# Mutating a minibinder against ribosomal protein eL30

The target is large ribosomal subunit protein eL30 from Tetrahymena thermophila.

Target sequence: MVKKVTQDNIQSKLALVMRSGKATLGYKSTIKAIRNGTAKLVFISNNCPTVRKSEIEYYASLAQISIHHFVGSNVELGTACGKYHRCSTMAILDAGDSDILKTE

Starting binder: PEELVRESRRAAKALVRREFALVEAAPKAERPGLEDEAGRKIDRLEDGIEARLRAAGLTEEEIQVTLLDIEDDFIEAMDEVLN

Predicted structure:
């Protein structure tokens, strides 16, 4: 399935960012990174509260930053980032060796 | 209900600080196991908070926003302990 393959590719690209690049996790830090101009790409989990998702979408549109709507819950996004906690939003600051920004 | 939210956020921060202080004090070989246990405790705490907020009459939207705030609280507390 194309959707399943795409999610698997995204998970390994995120893992590479966490090893070789720089990212910030969390709602407040994601908003801050968008507003500061340091965010290159934003991820939002499929269960992020709608009002908070809309706020991120608003700030990202003003800054012309792409949003990847992650196919997975905050549990799965947290795991994809190599964390033992849930993560509903996060921003890529430096892709490092990952080609995650090339597809956006 | 606002007091319950504040208590829940306080409890989340306290849990993370306590558990990761134990990780930092432990030999390096034991740390991955302690981190996994901390993660399971975090999951159980979040589930308990959700249930208590729902029993107190918060709407689903209020509950999910509170849990998102708690995610930020976890991340902040963790960064303080691990750095």

All structures and binding outcomes here are computed predictions, not laboratory measurements.

## Trial 1: E35K

The binder's E35, on helix 2, only grazes target Y84. Would a lysine here be preferred over the parent, the best design so far?

Result: Probably not; the parent likely has the better predicted binding and stays. K35 rests against target Y84, but the salt bridge from binder D43 to target R86 disappears, which may outweigh that gain.

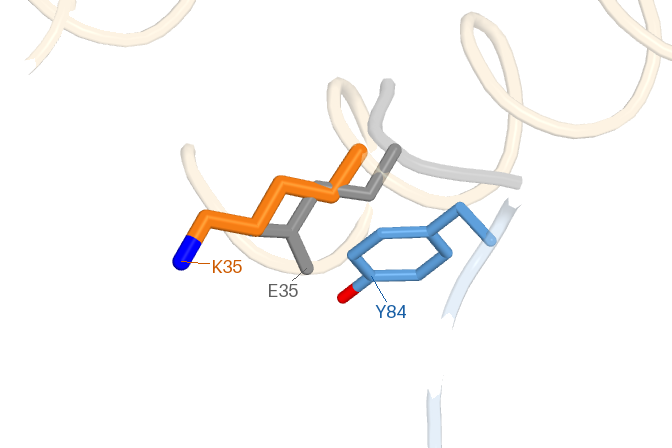
E35K beside target Y84, with the old side chain gray, the new one orange and the target blue. Here and below, any dashes link polar atoms that lie close in one sampled model; some don't hold up in repeat predictions, and the text doesn't count them.

## Trial 2: E46R

On helix 2, binder E46 forms a salt bridge with target R86. Does reversing its charge with arginine give the target a stronger partner?

Result: Yes, a stronger predicted partner, and the new parent. R46 lies against target R86 despite their like charges, and binder E71 gains contact with target S88. Arginines can stack their flat ends, which might explain the preference.

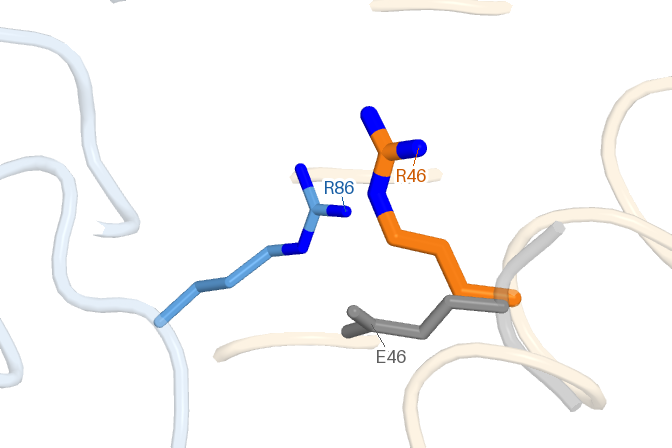
E46R beside target R86.

## Trial 3: M78E

Binder M78, on helix 3, leans on target Y84 and H85. Is a glutamate variant a tighter or a looser binder than the parent?

Result: Looser, as modelled, so M78 stays. E78 hydrogen-bonds to both target rings, but in this parent those bonds may not repay the cost of partly burying a charge.

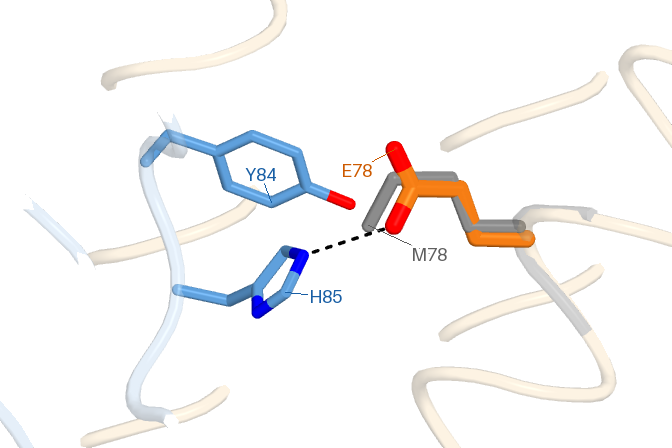
M78E with target Y84 and H85.

## Trial 4: E35K

In the parent carrying R46, E35 on helix 2 sits against target Y84. Does lysine compromise binding in this setting?

Result: No, predicted binding is about the same, and the parent is retained. K35 also meets target Y84, suggesting that either side chain's carbon stem can serve.

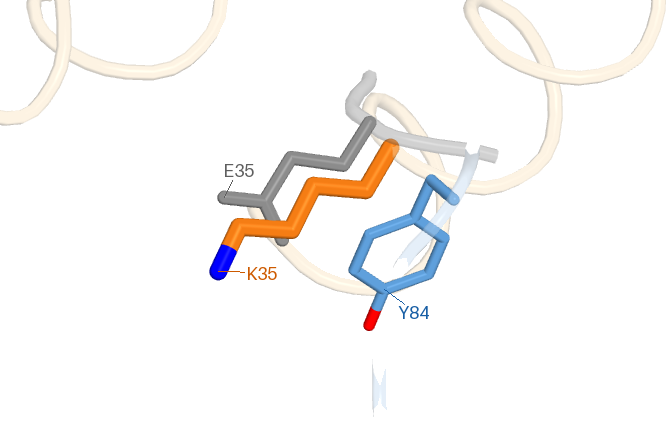
E35K next to target Y84.

## Trial 5: V65Q

Binder V65, on helix 3, lightly brushes target P49, V51 and R52. Is the glutamine variant stronger or weaker than the parent?

Result: Weaker in the prediction, so V65 stays. Q65 only skims target V51 and R52, while binder Q64 loses target P49. The longer polar side chain seems to unsettle its neighbor without finding a firm partner.

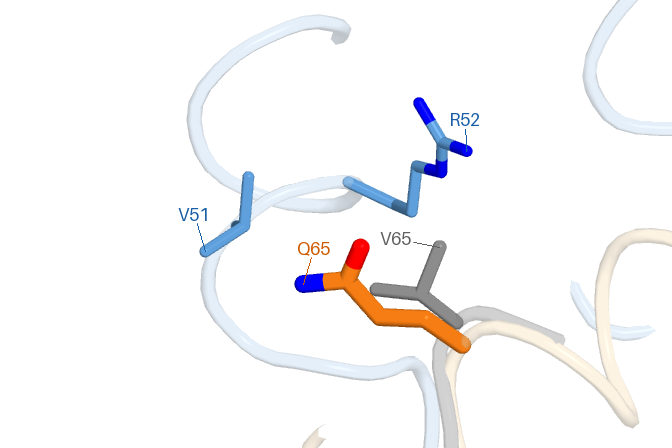
V65Q with target V51 and R52.

## Trial 6: F20R + A29E + E35Y + V65E

Binder F20 (helix 1) and E35 (helix 2) both touch target Y84. Binder A29 (helix 2) has no lasting contact, and V65 (helix 3) grazes target P49, V51 and R52. Would the four mutations together be preferred over the parent?

Result: No, the parent is predicted to bind far better and remains. Y35 meets target K83 and hydrogen-bonds to H85, and E65 forms a salt bridge with target R52. However, neither R20 nor E29 holds the target, and binder Q64 and L68 lose target P49 and Y27, respectively. Lost nonpolar contact may matter, but no single mutation can be blamed.

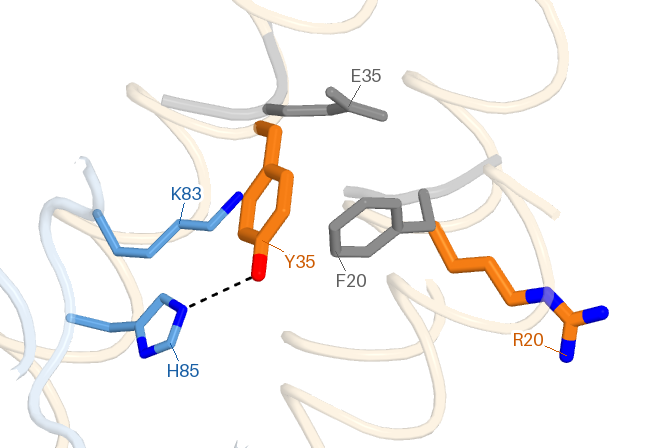
E35Y and F20R with target K83 and H85, the old binder overlaid on the new pose.

## Trial 7: E35K + I63V + M78E + D79E

Binder E35 touches target Y84, while binder M78 touches both Y84 and H85. The binder's I63 and D79, on helix 3, make no lasting target contact. Does this combination give the target a stronger partner?

Result: Yes, a stronger one by prediction, and all four mutations carry forward. K35 lies against target Y84, E78 touches and hydrogen-bonds to target H85, and V63 and E79 remain off the interface. Alone in the same parent, E35K is neutral and M78E harmful, so the gain may come from the other two or from the combination. The contacts do not settle which.

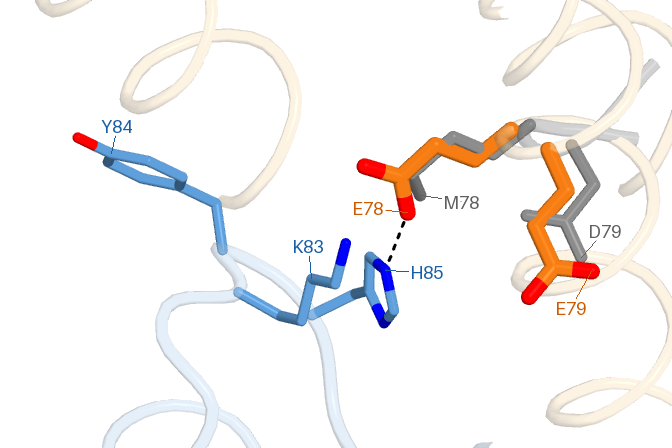
M78E and D79E with target K83, Y84 and H85.

## Trial 8: R46E

Binder R46 still lies alongside target R86. Does restoring glutamate make a tighter or a looser binder than the new parent?

Result: Looser, as computed, so R46 stays. The salt bridge to target R86 returns, but binder K35, E61 and D72 lose contact with target Y84, V51 and G26, respectively. An attractive charge pair apparently need not improve the overall fit.

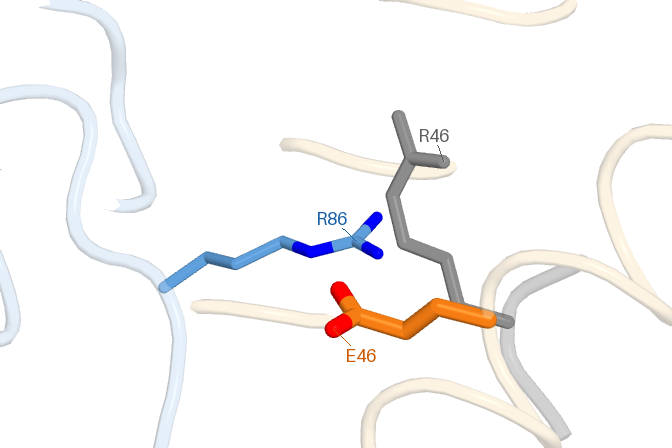
R46E beside target R86.

## Trial 9: K35S + G39L + I42T + I75L

On binder helix 2, K35 rests on target Y84, G39 grazes that ring, and I42 brushes target H85. On helix 3, I75 sits against target L25 and H85. Does changing all four compromise binding?

Result: Yes, predicted binding suffers greatly, and the set is dropped. L39 reaches target Y84 and L75 keeps the isoleucine's partners, but S35 and T42 make only glancing contact. Binder E71 loses its contact with target C87 and its hydrogen bond to the S88 backbone. That disturbance may contribute, though it cannot be traced to one mutation.

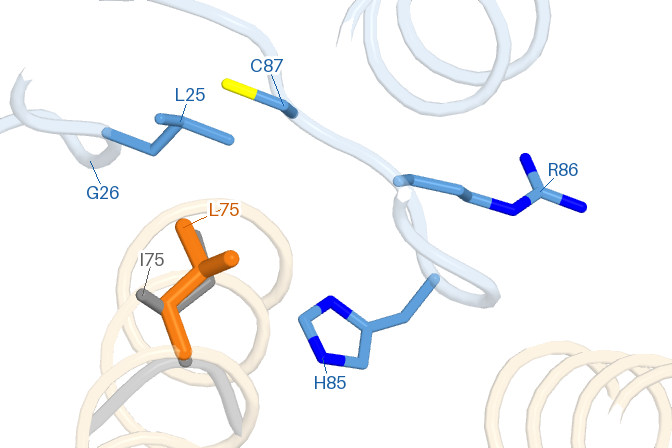
I75L among target L25, G26, H85, R86 and C87.

## Trial 10: D72E

Binder D72, on helix 3, nestles against target G26 and Y27 and hydrogen-bonds to the backbone of Y27 and K28. With glutamate, one carbon longer, is the binder stronger or weaker?

Result: Far weaker in the prediction, so D72 stays. E72 keeps the same partners, but binder E78 loses its hydrogen bond to target H85. Backbone partners have little freedom to move, so the extra length plausibly shifts the binder instead.

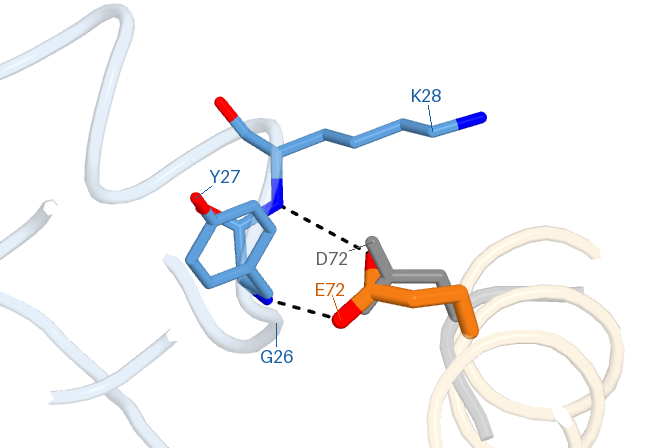
D72E with target G26, Y27 and K28.

## Trial 11: I42M

From helix 2, binder I42 scarcely reaches target H85. Would methionine be preferred for engaging the target?

Result: Yes, the variant is predicted to bind better and becomes the parent. M42 settles against target H85 as binder I75 leaves it, and binder V65 gains contact with target R52. A flexible, unbranched side chain probably reaches the ring more easily.

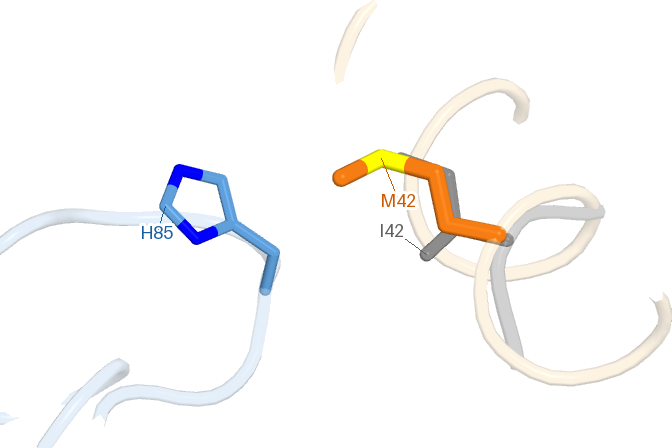
I42M beside target H85.

## Trial 12: R46Y

Binder R46 holds its positive charge against target R86. Does an uncharged tyrosine give the target a stronger partner?

Result: No, a far weaker one as modelled, so R46 is kept. Y46 still touches target R86, while binder V65 loses target R52. Contact with R86 alone seems insufficient, though the contacts do not explain so large a drop.

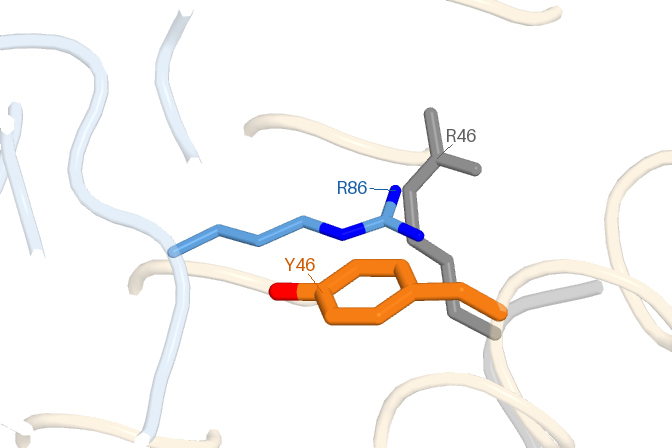
R46Y beside target R86.

## Trial 13: M42W

Binder M42 rests against target H85. Is a variant with the bulkier tryptophan tighter or looser than the parent?

Result: Much looser by prediction, and M42 stays. W42 loses target H85 and only skims R86, while binder D36 loses target Y84. The rigid double ring probably cannot fit where methionine does.

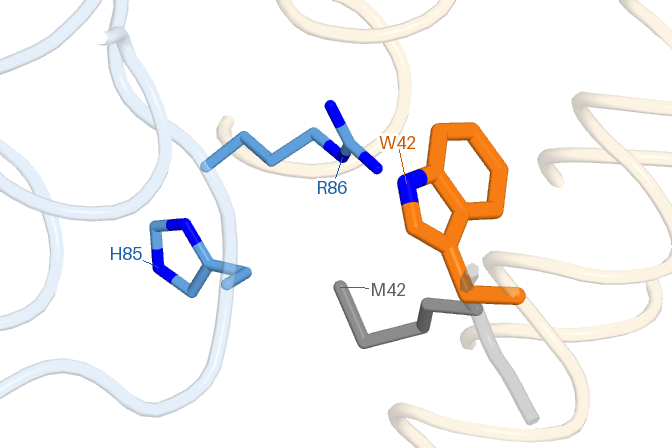
M42W with target H85 and R86.

## Trial 14: E78T

Binder E78 touches target H85 and hydrogen-bonds to it. Does the shorter threonine compromise binding?

Result: Yes, predicted binding falls sharply, so E78 stays. T78 merely brushes target Y84 and H85, and binder M42 also loses H85. Threonine appears too short to hold this loop.

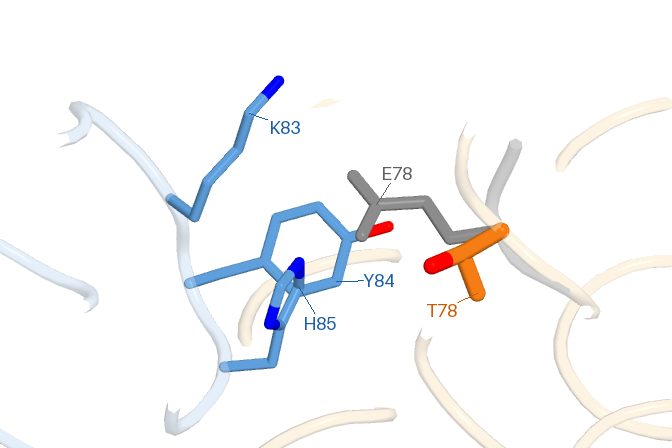
E78T with target K83, Y84 and H85.

## The final design

The best design comes from trial 11. It carries E35K + I42M + E46R + I63V + M78E + D79E and is predicted to bind far better than the start, with a confidently modelled interface.

Final binder: PEELVRESRRAAKALVRREFALVEAAPKAERPGLKDEAGRKMDRLRDGIEARLRAAGLTEEEVQVTLLDIEDDFIEAEEEVLN

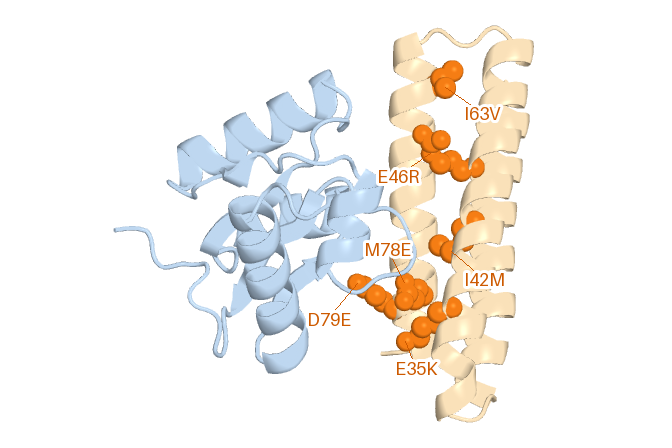
The final complex, with the target pale blue, the binder pale orange and the mutated side chains as orange spheres.

## What this target wants from a binder

The predictions favor a helix 3 that sets L68 against target Y27, P49 and R52, and I75 against target L25, with E71 hydrogen-bonding to target N74 and S88. These roles rest on modelled contacts, as none is tested alone. On the same helix, short aspartate at 72 is strongly preferred to glutamate for bonding to the target's Y27 and K28 backbone, and valine at 65 is preferred to glutamine.

Along the target's Y84 to R86 loop, the predictions favor flexible methionine at binder position 42 and arginine at 46. Position 78 appears to need enough length to reach target H85, although glutamate succeeds there only alongside other mutations. Position 35 accepts lysine or glutamate once R46 is present.

They disfavor tryptophan at 42, glutamate or tyrosine at 46, threonine at 78, and adding salt bridges at the expense of the surrounding fit.